A strand-borne proline, flanked by leucines, lay within the binding site on the target, a Lon N-terminal domain-containing protein from Myxococcota. The binder was a 64-residue miniprotein with three helices and a short tail. All structures and binding outcomes here were computed rather than measured.

Target sequence: MSESRRKTSLEEALDAIPVFPLPQVVLFPEALLPLHIFEPRYRAMIRDCLDTHGAIAIAQLMNGEDEWGQPAFHSVCGGGVILEHHPLPDGRSNIVVLGRARLRLVELPPDDPERFPYRRAKATVLEPLDVSVPETERTALVATASMFSNEVRIHDASFVFQVPASLPAGQLADVCAGQLVVDPTMRQAILEELDPRERVQMVTSQLAIQHGAMLKDDVSRVLN

Starting binder, the initial working design: SREELEEYFAWVERFIEGFPEERQPNARSQLRFAKREAYRLLDEMDEEAVPEIFIEMAAILIPF

This is the structural model for those sequences.
């Protein structure tokens, strides 16, 4: 599947993109998200996507309800395309979603539940701001991610975290957020930040906090 | 069910095998964290909560 086709598929969906609301899940651009599809409404959603544009919005659930009494989700989310689809004998399937863009959603009113048993939204692509990231700040992120990963390896010797050396700083921040930031509220905040310099700073700070929390936990166990 | 969850993770493992060999360890680390969380939730929840565990089992992988 060509890069051009995948970008066009997402753009074709913007007027009414299917929304997959999920607890504690944030999809960053270029990330792969494997999912198991078993609920009838999401089986219908995937079938519709595969017959048309192949695009889907992955939106993190939040507390409360929307104006139609459905569980609320964050209006800024990851938009992606279905990269892989593996059907199972009983109508379930496994898919892989490839993140392509940040989206702002405005949910559409519920429609005929027989035809659209899933939620849909009008979407706008949120472009990252064209802001340069100082090399010192990029280096700080890489160093902090390395230090945090080394601390994780103390507890899991087989843990590996790798990033391509050539990634633009904003994409580097997205990879670190998706793979290393534990707090889903913080992952959501990072997704919502369009300024790549701010994202680098946010991720660096969060990984330092997480690293410090792991060290504090070790000291507490020794003293107890 | 636990069997359903194990079959899903086995499928994700096979998907990772299609990655370049140098990227597989990173992807397996992400899958291992997802498995640990899934089995923790399965042990703490009754069987009616099993479908929600699948929703929470997202693994973030690098496309390279």

The first design was S29R/R32M, in binder helix 2. Ser29 had touched target Phe159 and hydrogen-bonded to the Val160 backbone, while Arg32 had bonded to target Asp156 and Ser158. Binding was computed to be much weaker. No reliable pose emerged, so lost polar contacts and crowding at position 29 were only possible causes.

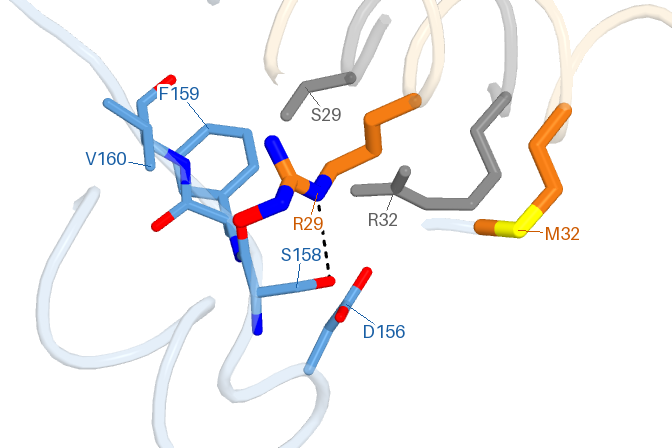
S29R/R32M near target Asp156, Ser158, Phe159 and Val160, with old side chains gray, new ones orange and target residues blue. Throughout, dashed lines are the polar contacts of just the one model drawn; the text goes by what most predictions agree on, which may be fewer bonds.

N26Y/Q30R changed two helix 2 residues that both contacted target Gln179, Asn26 through a hydrogen bond. In the prediction it looked like a better binder, and it became the working design. The pose shifted, with Tyr26 lying against target Phe159, Val160 and Gln179 and bonding to the Gln179 backbone. Arg30 only grazed target Leu223. Added packing may have helped, but neither swap was isolated.

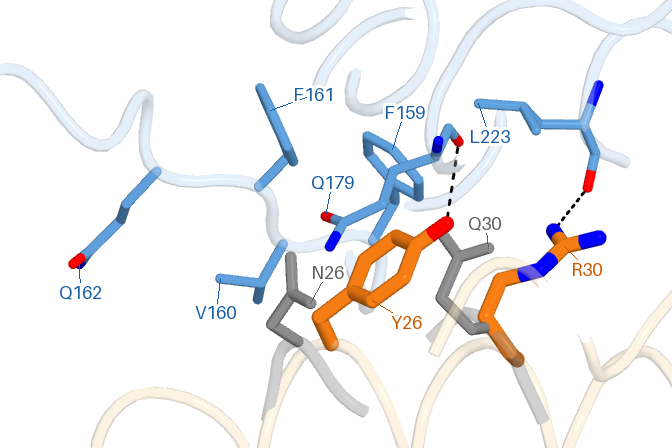
N26Y/Q30R with target Phe159, Val160, Gln179 and Leu223.

A58S/F64N replaced Ala58 in helix 3, which had brushed target Val25, Leu33 and Leu35, and the tail's Phe64, which had rested on target Leu32 and Pro34. Predicted affinity fell sharply. In a shifted pose, Ser58 scarcely reached target Pro34 and Asn64 had no lasting partner. Polar side chains probably suited this greasy patch poorly.

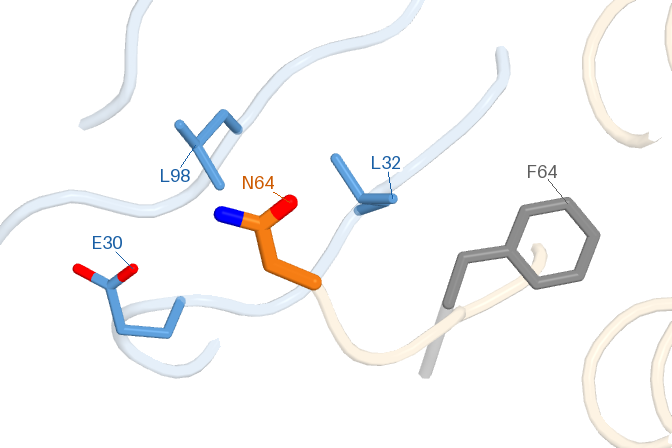
F64N near target Glu30, Leu32 and Leu98, with the old binder laid onto the new pose.

Y8S removed a helix 1 tyrosine that had hydrogen-bonded to the backbone of target Pro34 and sat against Leu35, His36 and Asn94. Affinity was estimated to be far below the working design's. The binder could not be placed with confidence, presumably because serine was too short to replace either the ring's packing or its hydrogen bond.

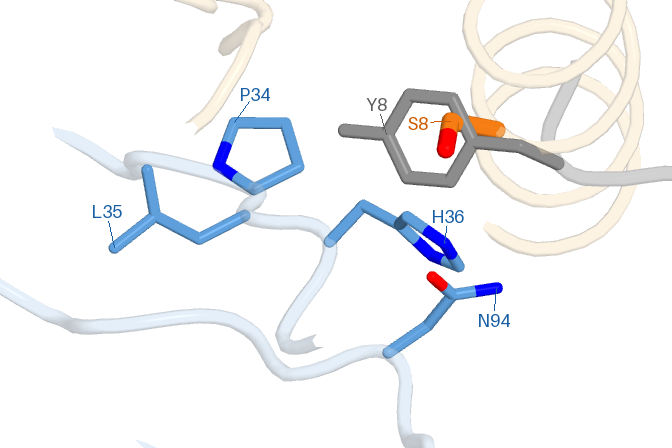
Y8S with target Pro34, Leu35, His36 and Asn94.

Y8R/Y26N exchanged the same tyrosine along with binder Tyr26, the partner of target Phe159, Val160 and Gln179. The pair badly hurt modelled binding. There was no dependable pose to inspect, though the previous design suggested that losing the ring at position 8 could have been enough.

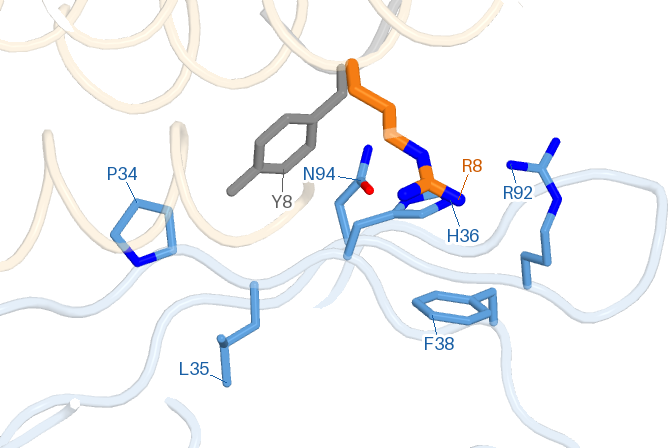
Y8R laid onto the earlier pose, near target Pro34, His36, Arg92 and Asn94.

F54H altered a helix 3 phenylalanine that had leaned on target His36. The result was predicted to be a far looser binder. No pose was convincing, and the smaller, more polar ring may have weakened packing against the target or within the binder.

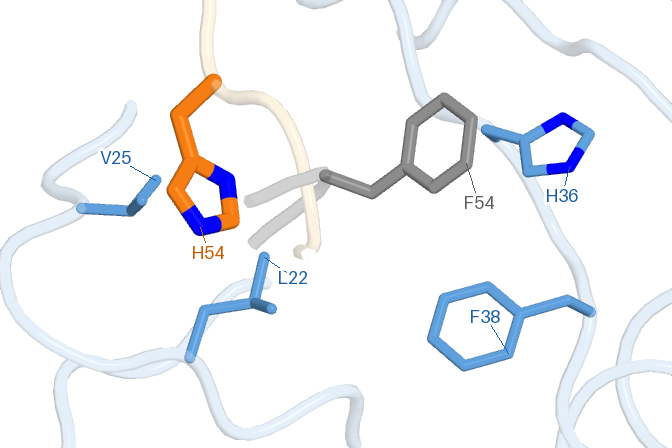
F54H laid onto the earlier pose, near target Leu22, Val25, His36 and Phe38.

L61F/F64V changed the tail, where both old residues had touched target Pro34 and Phe64 had also covered target Leu32. Much weaker binding was computed. The pose moved, leaving Phe61 without a stable contact and Val64 just skimming target Glu30 and Leu32. Hydrophobicity apparently did not suffice without the shape to match.

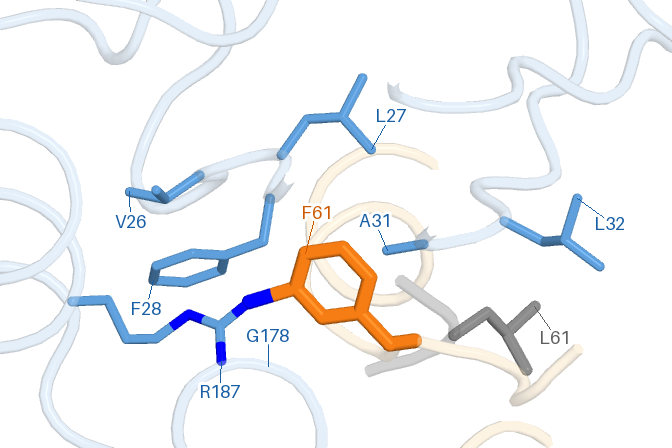
L61F with target Val26, Leu27, Phe28 and Leu32.

Y26S took away the ring that had lain on target Phe159, Val160 and Gln179. As modelled, it looked like a worse binder than the working design. Ser26 hydrogen-bonded to the backbone of target Gln162 in a shifted pose, which seemingly did not repay the packing lost here and at binder Ala59 and Ile62.

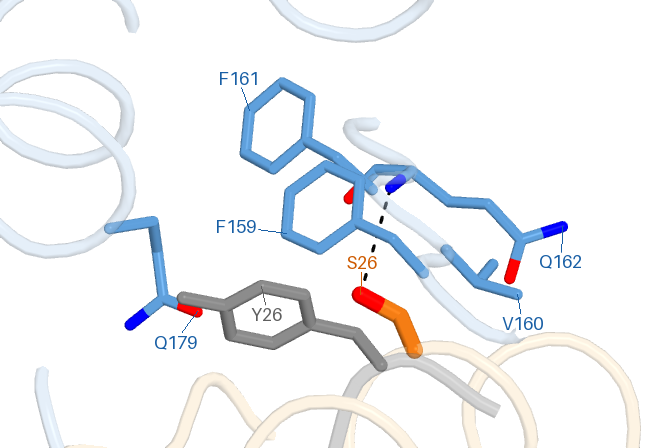
Y26S with target Phe159, Val160, Gln162 and Gln179.

E4A/Y26L replaced that ring again, together with Glu4 in helix 1, which had only brushed target Arg92. A large loss of affinity was predicted. The pose changed, Ala4 held no contact, and Leu26 kept only target Gln179. Either the reduced packing or the missing negative charge could have contributed.

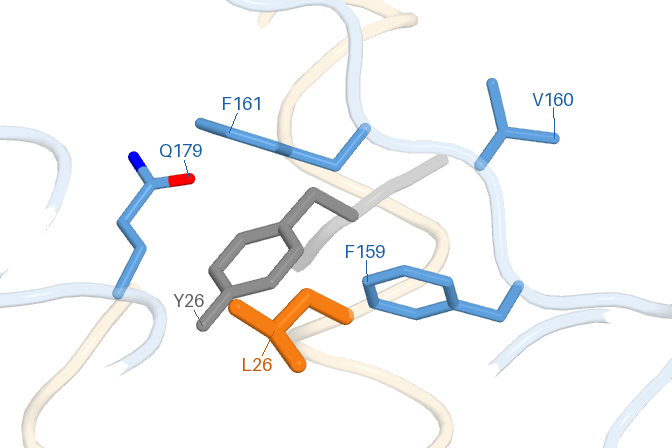
Y26L with target Phe159, Val160, Phe161 and Gln179.

P63L swapped a tail proline that had touched target Gln179 and hydrogen-bonded to it through its own backbone. Estimated affinity was far higher, and this became the working design. Leu63 formed a backbone-to-backbone hydrogen bond with target Leu32, and binder Glu4 gained a salt bridge to target Arg92. Unlike proline, leucine has an amide hydrogen and a freer backbone, which plausibly let the tail pair with the target strand.

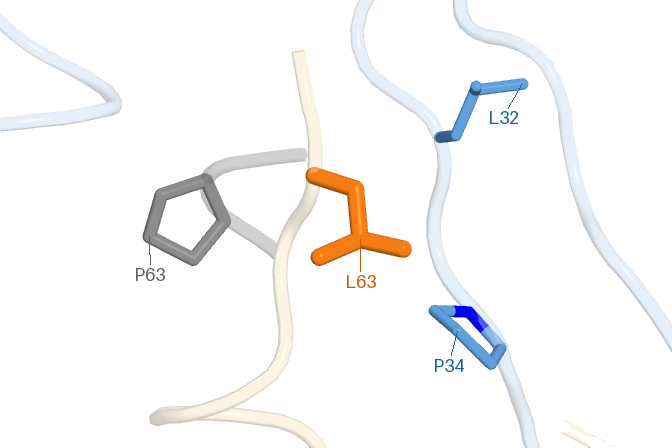
P63L beside target Leu32 and Pro34, with the old binder laid onto the new pose.

Y8W/P25M/F54T put a swap in each helix. Tyr8 had nestled among target Pro34, Leu35, His36 and Asn94, Pro25 had met target Val160, and Phe54 had met target His36. Together they greatly harmed predicted binding. No trustworthy pose remained, and although positions 8 and 54 had both been sensitive before, the blame could not be divided.

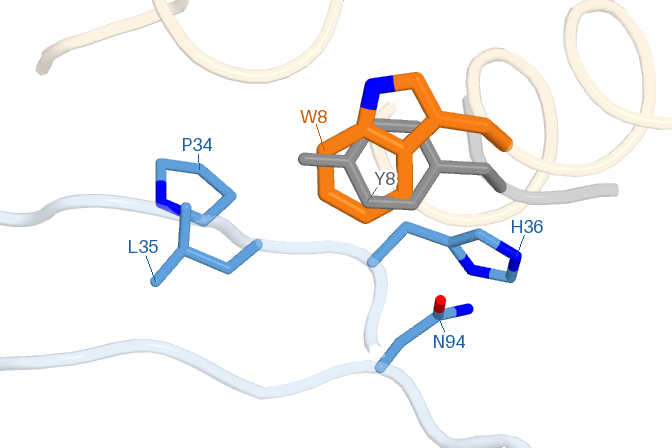
Y8W with target Pro34, Leu35, His36 and Asn94.

Y26F/F64I changed Tyr26, then against target Val160 and Gln179, and Phe64, then against target Pro164 and Val175. The design was expected to bind about as tightly as the working design, and was not kept. Phe26 retained those partners and added target Phe161, while Ile64 settled on target Gln179. The hydroxyl at position 26 appeared dispensable.

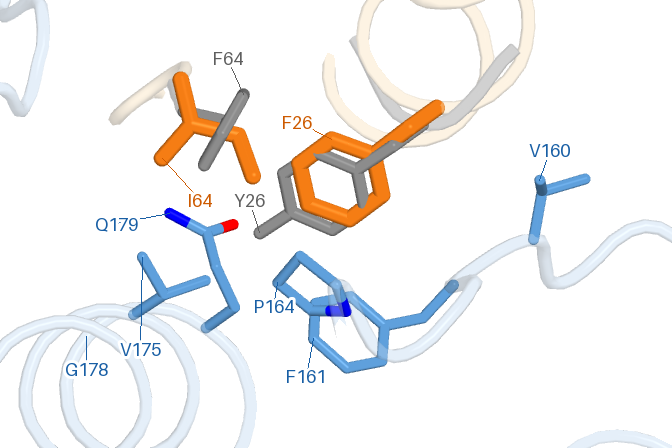
Y26F/F64I with target Val160, Phe161, Pro164, Val175 and Gln179.

E4D/F19L/Y26N shortened the acid paired with target Arg92, replaced a loop phenylalanine resting on target Leu32, and removed the ring touching target Val160 and Gln179. Tighter binding was computed, and all three swaps entered the working design. Asp4 kept the salt bridge, Leu19 hardly reached target Leu32, and Asn26 met target Phe161 and bonded to the Gln162 backbone. Binder Ser29 and Arg30 gained hydrogen bonds to the backbones of target Val160 and Gln179, respectively. This polar network may have outweighed the lost aromatic packing, but no single swap could be credited.

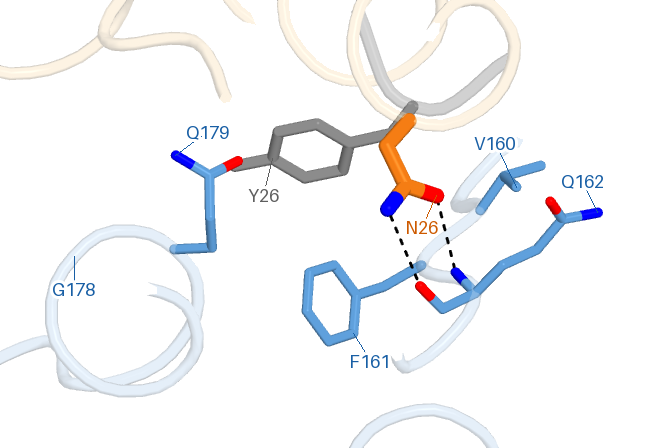
Y26N with target Val160, Phe161, Gln162 and Gln179.

D4E/Y8F/F64Y altered the partner of target Arg92, the tyrosine bonded to target Pro34, and Phe64, now lying on target Glu30, Leu167 and Val175. In the prediction it looked neither better nor worse, so the working design stood. Glu4 held the salt bridge, and Tyr64 touched target Pro164, Leu167, Val175 and Gln179. Phe8 lost the hydrogen bond but kept all its packing, suggesting that the ring mattered more than the hydroxyl.

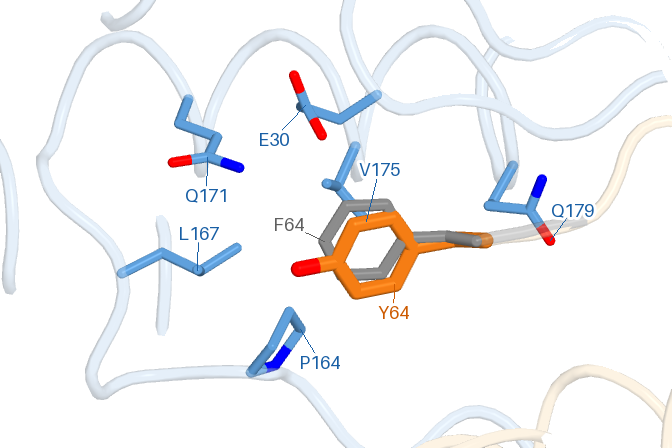
F64Y with target Glu30, Pro164, Leu167, Val175 and Gln179.

R36D reversed the charge of a helix 2 arginine that had formed a salt bridge with target Asp156. Predicted affinity stayed about level, and the swap was not carried forward. Asp36 had no persistent contact, and binder Arg32 lost its bond to target Ser158. These interactions probably added little, as is common for polar contacts open to water.

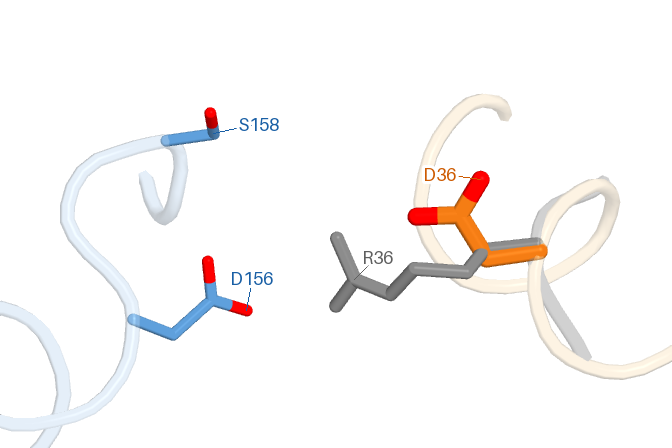
R36D with target Asp156 and Ser158.

A59E/F64Y changed Ala59 in helix 3, which had touched target Gln24, and Phe64, the neighbor of target Glu30, Leu167 and Val175. Affinity was estimated to be close to that of the working design, which was retained. Glu59 stayed on target Gln24 and added a salt bridge to target Arg187, while Tyr64 made the same contacts as in its earlier appearance. The cost of stripping water from the new charge may have offset the bridge.

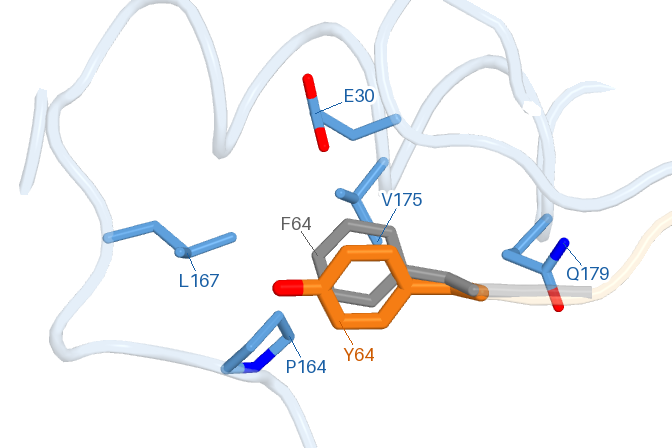
F64Y near target Glu30, Pro164, Leu167, Val175 and Gln179.

R32E reversed the helix 2 arginine that had hydrogen-bonded to the backbone of target Ser158. It neither helped nor hurt computed binding appreciably, and was set aside. Glu32 found no steady partner, while binder Arg36 picked up a bond to target Ser158. This tolerance hinted that S29R had been the costlier half of S29R/R32M, although the background and the replacement differed.

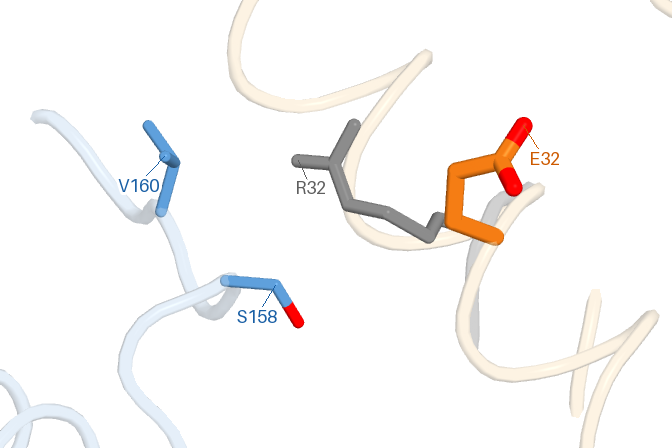
R32E with target Ser158 and Val160.

The best design overall came from the E4D/F19L/Y26N step. With Asn26 restored, it differed from the start by E4D/F19L/Q30R/P63L. It was predicted to bind far better than the start, with a confidently modelled interface.

Final sequence: SREDLEEYFAWVERFIEGLPEERQPNARSRLRFAKREAYRLLDEMDEEAVPEIFIEMAAILILF

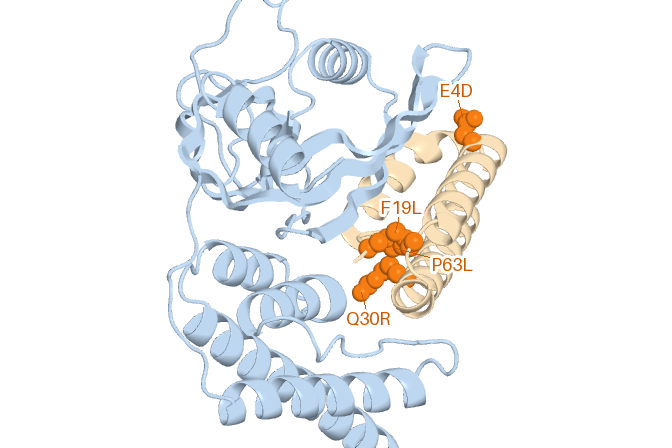
The final complex, with the target pale blue, the binder pale orange and side chains that differ from the start as orange spheres.

The predictions favored a binder that covered the target strands around Pro34 and His36 with nonpolar side chains, notably tyrosine or phenylalanine at binder position 8 and phenylalanine at 54. Binder Trp11, Val12 and Phe15 extended that face but were never varied. In the tail they favored leucine over proline at 63, with its backbone bonded to target Leu32, alongside binder Leu61 and a sizeable, largely nonpolar residue at 64.

On helix 2, the favored arrangement had Asn26, Ser29 and Arg30 bonding to the target backbone at Gln162, Val160 and Gln179, though an aromatic ring at 26 also served. Either acid at binder position 4 paired with target Arg92, while charge at 32, 36 and 59 seemed to matter little. The predictions argued against serine at 8, histidine at 54 and serine in place of tyrosine at 26. Less certainly, because the swaps came in combinations, they also disfavored arginine at 29, arginine or tryptophan at 8, phenylalanine at 61, and small polar residues at 58 and 64.